# Fitting a nanobody to the helices of a fungal HscB protein

The surface this nanobody covered was largely helical and rich in acidic side chains, with leucine and methionine providing hydrophobic patches among them. It belonged to a *Rhizoctonia solani* protein containing the co-chaperone HscB C-terminal oligomerisation domain. Every structure and binding effect described here was computed, and none was measured.

Target sequence: MPGPPNQSVQKDKAAAANYSSFVNKGYETLKSPLRRAEYLLSLRGTEMGETDSLEDQHFIMEIMDTRESVEEAESRSDLEGLLADNNAQVQGEIDAISNAFDSGDLQTAKEASVRLKYRLGVTDSINARLHDM

Starting nanobody: QVQLQESGGGLEQPGGSLRLSCATSGVTSSIRILGWYRQAPGKQRELVATFTRRGRTLYADFVEGRFTISRDNAKNTVYLQMNGLRPEDTAVYYCHAEAWGSSGYWSEDYWGQGTQVTVSS

The two are predicted to dock like this:
């Protein structure tokens, strides 16, 4: 009699259900989804790691360009536009994490979680500049 | 909107050199990242080199120091100097830009039509 053949899939589905309960609480919920994803990935022995691939390096260049745009912004309107775009990117990564957990794809969940972490750092930078205006 | 037009491709022998040019026009102040991709027949398009507005560069490992990306802001032109050409460099080379789109807040990709580089042994 075969054992439960997809225990990782069953664990991943439980992880996805837990993840969904965090998604609907606004900006603080966005930070909570990252912490939840990090915890669930750690349960599988998966860590959010350094970026080594060419694709990851290109993403870092995009993030650095965005941070430079935040530094260079001269008006509240420019910062609010950057924030709106970055918030949409954050939501896209949250959705990607949820979908990856639903399908049991822990590598995709990890990659989207790393990108989410960087995008949330951009959010913090924009909000800091808006506060100081 | 951004428009990109490549030129400078051609036939070379192994060890030869080519300089590709990409003329940029339109709302070029919206460009965030510029670069070059290539696509050999039957293969996926792959990154060759990019740079940011402040001059940070990224090269694919296969470049191995043989190619240099640069720009002339006065001419709105980006260059790829290709030295030490090899048969495996044969591909269509595309200029690529990531720019803020016309709706204001979203990054969009713009591609040129491509220029053929052929390196025959």
């Amino acid at each position: 009699m075969p054992g439960p053949p997809n225990q990782s899939v069953q664990k991943d589905k439980a992880a996805a259900a837990n993840y969904s309960s965090f998604v609907n609480k606004g900006y603080e919920t966005l930070k909570s989804p990252l912490r939840r994803a990090e915890y669930l990935l750690s349960l599988r022995g998966t860590e959010m790691g350094e970026t080594d691939s060419l694709e990851d390096q290109h993403f870092i260049m995009e993030i650095m360009d965005t941070r430079e745009s935040v530094e260079e912004a001269e008006s509240r309107s420019d910062l609010e536009g950057l924030l709106a775009d970055n918030n949409a990117q954050v939501q896209g990564e949250i959705d990607a994490i949820s979908n990856a957990f639903d399908s049991g794809d822990l590598q995709t969940a990890k990659e989207a979680s790393v990108r989410l972490k960087y995008r949330l750092g951009v959010t913090d930078s924009i909000n800091a500049r808006l506060h100081d205006m | 909107q951004v428009q990109l037009q490549e030129s400078g491709g051609g036939l070379e022998q192994p060890g030869g050199s080519l300089r590709l040019s990409c003329a940029t026009s339109g709302v070029t102040s919206s460009i965030r990242i510029l670069g070059w991709y290539r696509q050999a027949p039957g293969k996926q398009r792959e990154l060759v080199a990019t740079f940011t507005r402040r001059g940070r560069t990224l090269y694919a490992d296969f470049v191995e120091g043989r190619f240099t990306i640069s720009r002339d802001n006065a001419k709105n032109t980006v260059y790829l100097q290709m030295n030490g050409l090899r048969p495996e460099d044969t591909a269509v080379y595309y200029c690529h830009a990531e720019a803020w789109g016309s709706s204001g807040y979203w990054s969009e990709d713009y591609w040129g039509q491509g220029t053929q580089v052929t390196v025959s042994s």

Residues are numbered sequentially along each chain, without an antibody numbering scheme. A script chose the substitutions, and each step was applied to the working design, meaning the best one so far.

## 1. R56->V and W100->E

With R56->V and W100->E, predicted binding deteriorated sharply from the starting design. R56 in CDR2 had lain against the target's M64 and formed a salt bridge with E68, while W100 in CDR3 had rested on target L82. The variant could not be placed reliably. Removing a positive charge and adding a negative one probably suited this acidic surface poorly, though the two effects could not be separated.

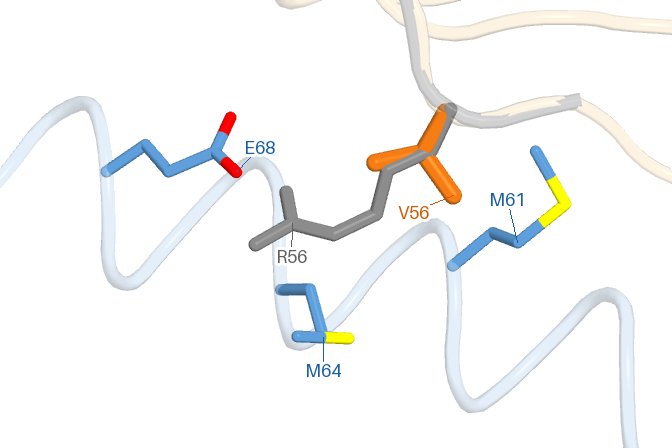
R56->V near target M61, M64 and E68, overlaid on the earlier pose, with the old side chain gray, the new one orange and target residues blue. Only one of the repeated predictions is pictured each time, with dashes for its possible hydrogen bonds; some don't hold up in repeat predictions, and the text doesn't count them.

## 2. S107->Y

Adding S107->Y was expected to make binding much weaker. This CDR3 serine had only grazed the target's D85, and the tyrosine variant had no dependable pose. So faint a contact did not explain the loss.

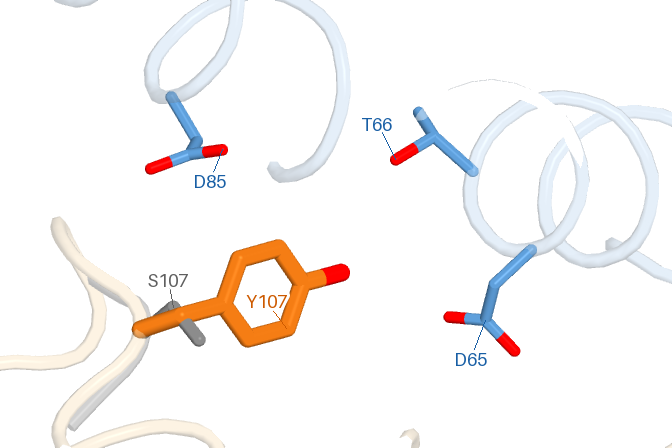
S107->Y overlaid on the earlier pose, with target D65, T66 and D85.

## 3. T52->V and L58->F

After T52->V and L58->F, modelled binding fell steeply. Both CDR2 residues had touched the target's M61, and L58 also fitted against L54, Q57 and H58. The variant's placement was uncertain. Valine removed a hydroxyl and phenylalanine added a rigid ring, and either might have upset the fit.

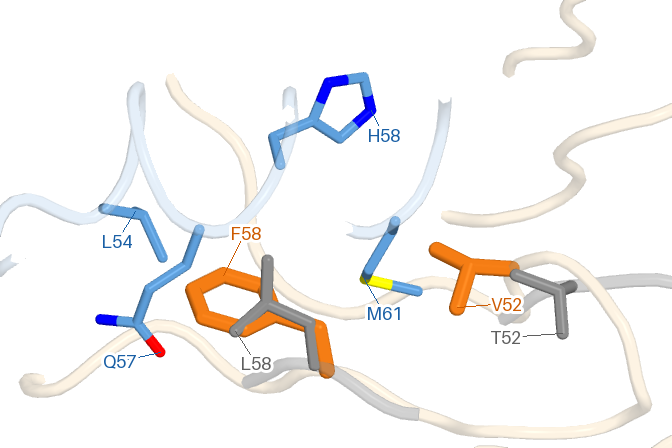
L58->F and T52->V overlaid on the earlier pose, with target L54, Q57, H58 and M61.

## 4. E98->S and G101->T

E98->S with G101->T was predicted to be strongly unfavorable. In CDR3, E98 had pressed against the target's like-charged E62, while G101 had no lasting contact. Removing that repulsion might have been expected to help, but no convincing pose emerged, and the old contacts offered no explanation.

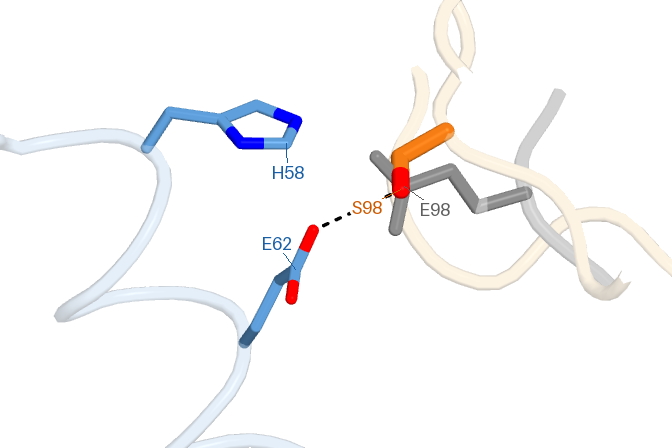
E98->S with target H58 and E62.

## 5. T57->G

Applied to the working design, T57->G heavily disfavored binding in the model. This CDR2 threonine had only brushed target M61, yet the variant lacked a reliable pose. Glycine frees the backbone, so it may have loosened the segment holding the binder's R56 and L58 against the target.

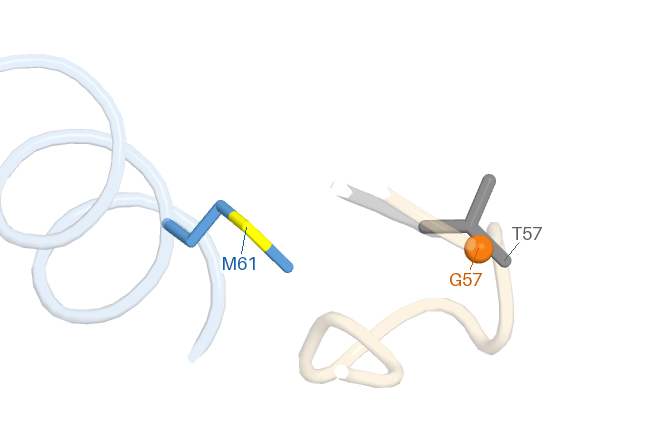
T57->G overlaid on the earlier pose, with target M61.

## 6. R53->I and W100->L

The computed outcome of R53->I and W100->L was a less stable complex. R53 in CDR2 had formed salt bridges with the target's D65 and E72 and a hydrogen bond with S69, none of which an isoleucine side chain can make. Leucine also offered target L82 less surface than W100 had. The new pose was uncertain, and either substitution could have contributed.

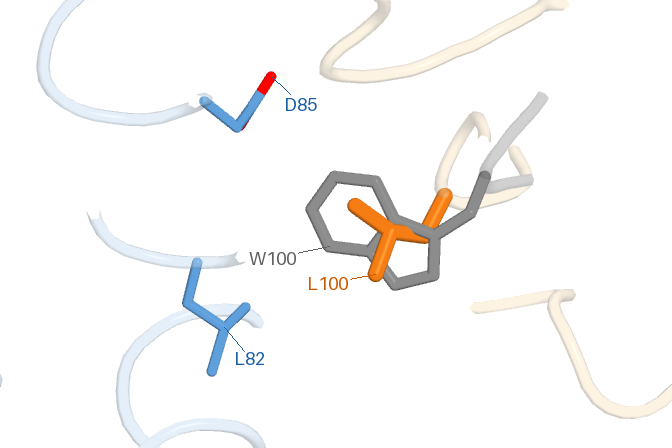
W100->L overlaid on the earlier pose, with target L82 and D85.

## 7. R53->N

With R53->N, predicted binding deteriorated greatly, and no pose could be trusted. Asparagine can form hydrogen bonds, but it lacks the charge and length that had let arginine engage target D65 and E72. Together with the isoleucine variant, this suggested that the position needed a long, positive side chain.

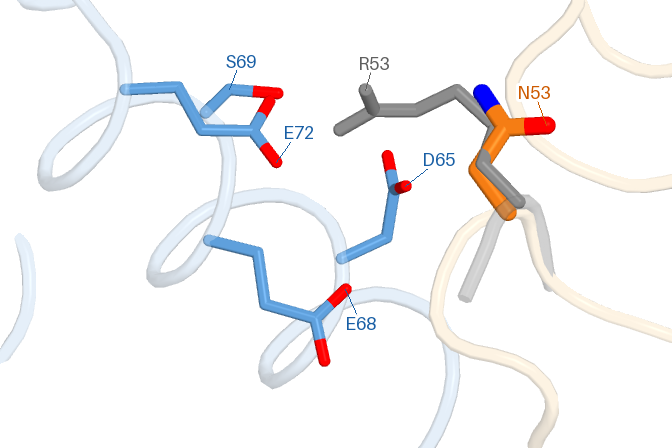
R53->N overlaid on the earlier pose, with target D65, E68, S69 and E72.

## 8. T57->G and L58->I

Adding T57->G and L58->I was expected to weaken binding substantially. The variant had no well-defined placement to compare with the old CDR2 contacts around target L54, Q57, H58 and M61. Since glycine had caused a large drop alone, this step said little about isoleucine.

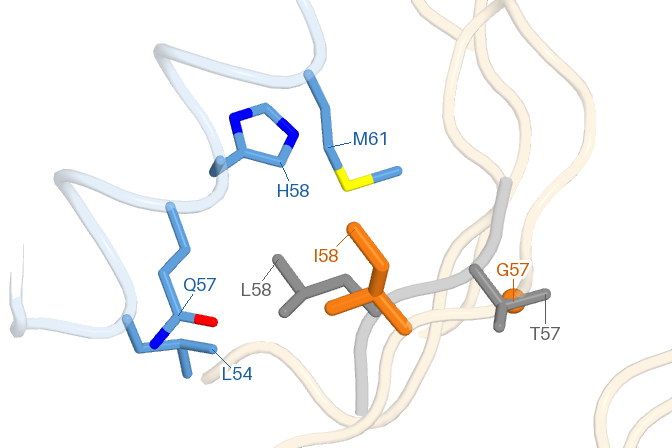
L58->I and T57->G overlaid on the earlier pose, with target L54, Q57, H58 and M61.

## 9. E98->R

After E98->R, modelled binding moved downward. In principle, arginine could have turned the repulsion from target E62 into a salt bridge, but the model found no firm pose. As with serine, simple charge matching did not account for the result. The starting nanobody remained the working design.

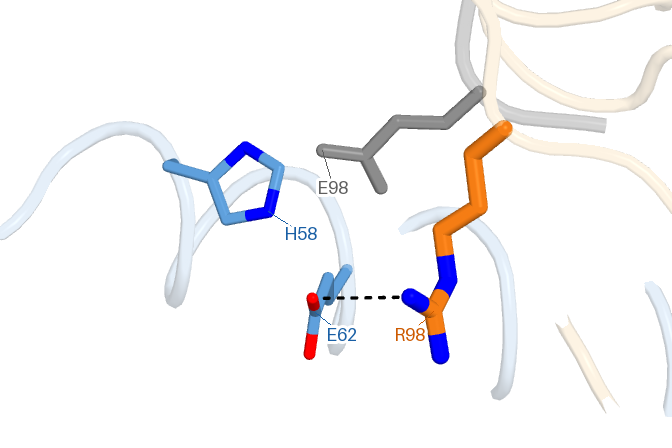
E98->R with target H58 and E62.

## 10. T52->S, Y105->R and W106->T

Together, T52->S, Y105->R and W106->T were predicted to be highly favorable, and all three entered the working design.

In CDR2, S52 kept threonine's packing on target M61 and added a hydrogen bond to D65. Serine retains the hydroxyl that valine lacked in step 3, which may have mattered. In CDR3, Y105 had rested on target G81, whereas R105 lay along A88 and Q91 and formed a salt bridge with D95. W106 had touched A88, but T106 made no persistent contact.

Arginine plausibly suited this spot because its long stem can pack on a helix while its tip reaches an acid. Still, no substitution was tested alone, so the credit belonged to the trio.

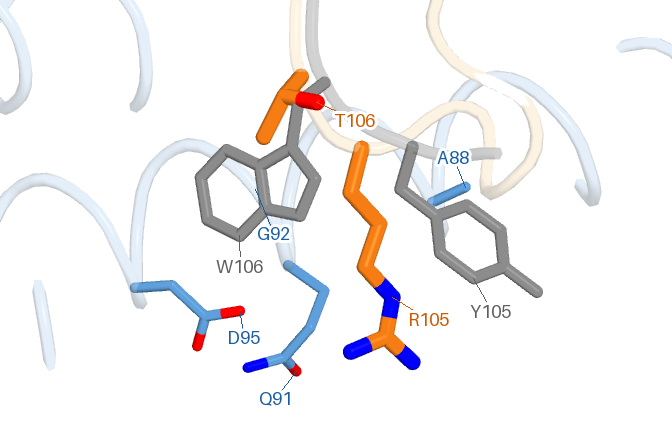
Y105->R and W106->T with target A88, Q91, G92 and D95, the old binder overlaid on the new pose.

## 11. G101->T and S107->Y

Applied to this new working design, G101->T and S107->Y favored binding in the model, and both were kept. Neither CDR3 position had a steady target contact before or after. However, the binder's W100 gained packing against target E62, suggesting an indirect effect through loop shape.

Both substitutions had appeared in much poorer variants, in steps 2 and 4. Their effects seemed to depend on the residues around them.

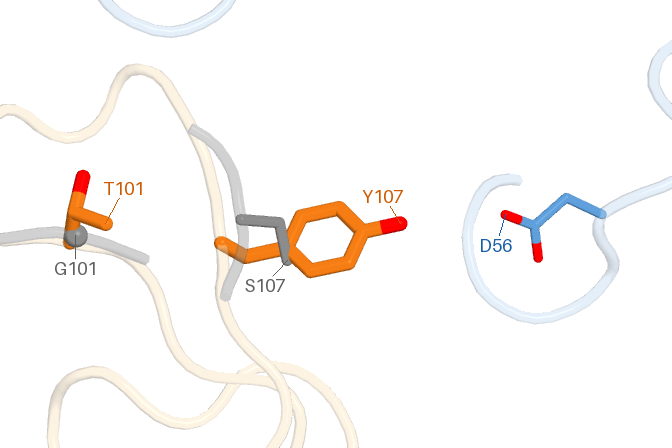
S107->Y and G101->T with target D56.

## 12. R54->K

The computed outcome of R54->K was an essentially unchanged complex, so arginine stayed. R54 in CDR2 had packed on target D65 and E68, with a backbone hydrogen bond to D65. It had also formed salt bridges with E68 and E72 and a hydrogen bond with S69.

Lysine kept the backbone bond, the packing and the E72 bridge. It lost the E68 bridge and traded the S69 hydrogen bond for packing. Either long, positive side chain appeared adequate.

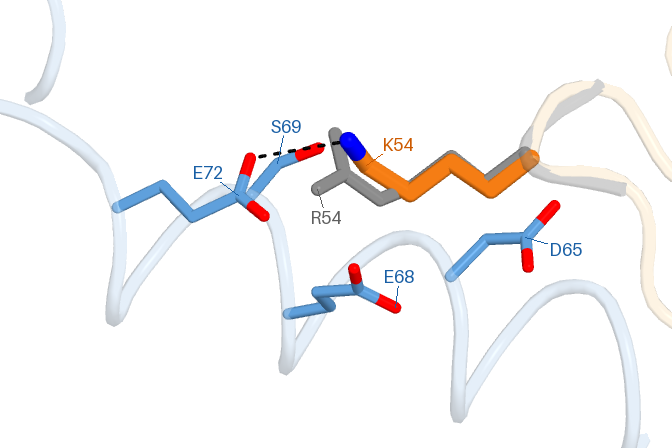
R54->K with target D65, E68, S69 and E72.

## 13. R32->Q, R54->A and E98->Y

With R32->Q, R54->A and E98->Y, predicted binding deteriorated severely, and the variant was dropped. R32 in CDR1 had formed a salt bridge with target E62, despite lying near the target's positive R119. R54 had bridged to E68 and E72, and E98 had hydrogen-bonded to target H58.

No credible pose remained. Losing two arginines that faced acids was a likely cause, although tyrosine could also have contributed.

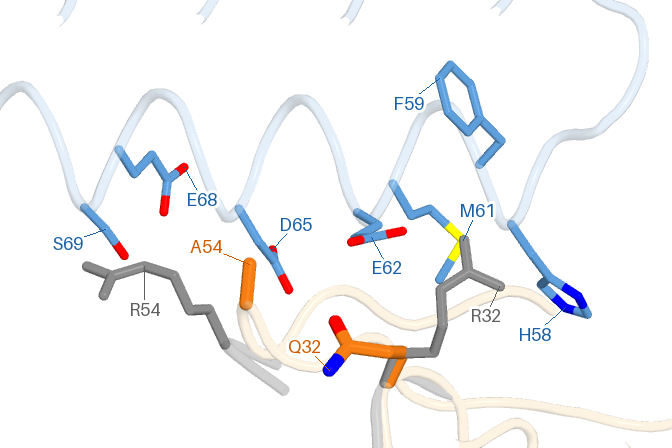
R54->A and R32->Q overlaid on the earlier pose, with target H58, F59, M61, E62, D65, E68 and S69.

## 14. A99->I

Adding A99->I was expected to make binding tighter, and it was carried forward. Neither alanine nor isoleucine at this CDR3 position held a contact with the target. Elsewhere, the binder's R53 gained a hydrogen bond to target S69, and its R105 lost contact with G92. Its E98 lost the bond to target H58 and sat near the like-charged E55.

These mixed changes did not clearly explain the gain. The larger, branched side chain may have steadied the loop.

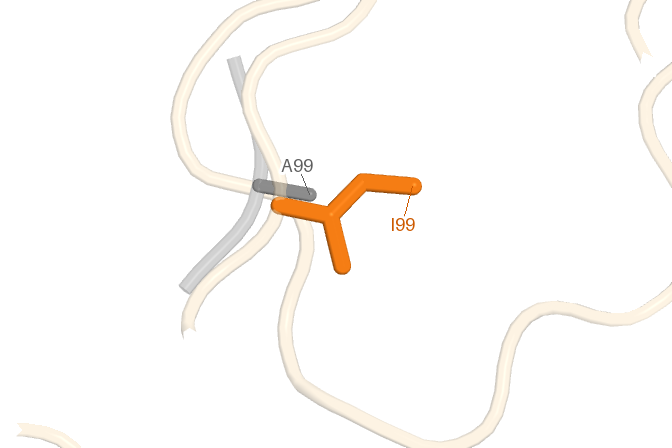
A99->I, with no target residue close enough to be drawn.

## 15. Y107->F

After Y107->F, modelled binding moved neither appreciably up nor down, and tyrosine stayed. Both CDR3 rings just skimmed target E55, so the hydroxyl seemed to contribute little.

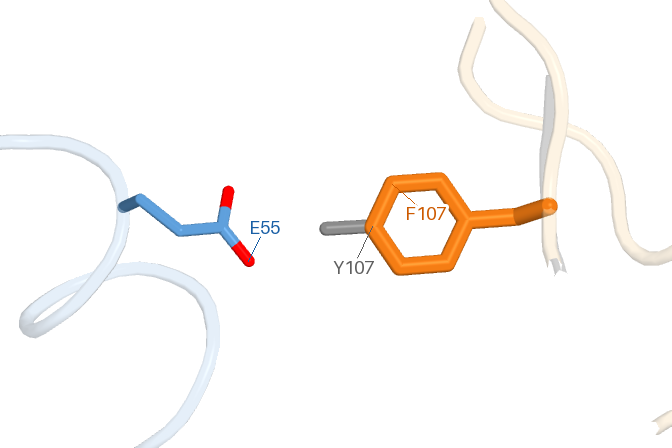
Y107->F with target E55.

## What the predictions favor

The best design came from step 14 and carried T52->S, A99->I, G101->T, Y105->R, W106->T and S107->Y. Its predicted binding was far better than the start's, and its interface was modelled with confidence.

Final nanobody: QVQLQESGGGLEQPGGSLRLSCATSGVTSSIRILGWYRQAPGKQRELVATFSRRGRTLYADFVEGRFTISRDNAKNTVYLQMNGLRPEDTAVYYCHAEIWTSSGRTYEDYWGQGTQVTVSS

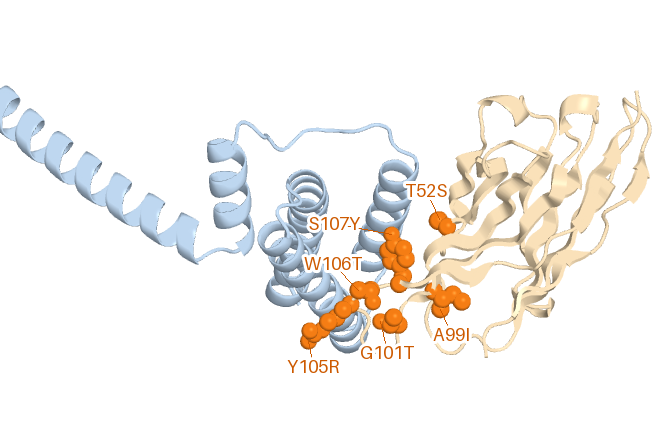
The whole final complex, with the target pale blue, the binder pale orange and side chains that differ from the start as orange spheres.

Above all, the predictions favored long, positive side chains facing the target's acids. The binder's R32 paired with E62, R54 with E68 and E72, R56 with D65 and E68, and R105 with D95. Lysine served about as well at position 54. R53 hydrogen-bonded to target D65 and S69, and the small hydroxyl-bearing S52 also bonded to D65.

Hydrophobic packing complemented those charges. The binder's framework residues Y37 and L47 covered target L54, while its I33 and T50 met H58. Its S52, R56 and L58 gathered around target M61, and its W100 lay on E62 and Q89. Away from direct contact, the model preferred isoleucine to alanine at binder position 99 and accepted either tyrosine or phenylalanine at 107 in the remodelled loop.

The predictions argued against replacing the interface arginines with neutral residues and against glycine at binder position 57. They also gave no support to replacing the binder's E98 merely because it sat near an acid, since every variant that changed it was computed to bind more weakly.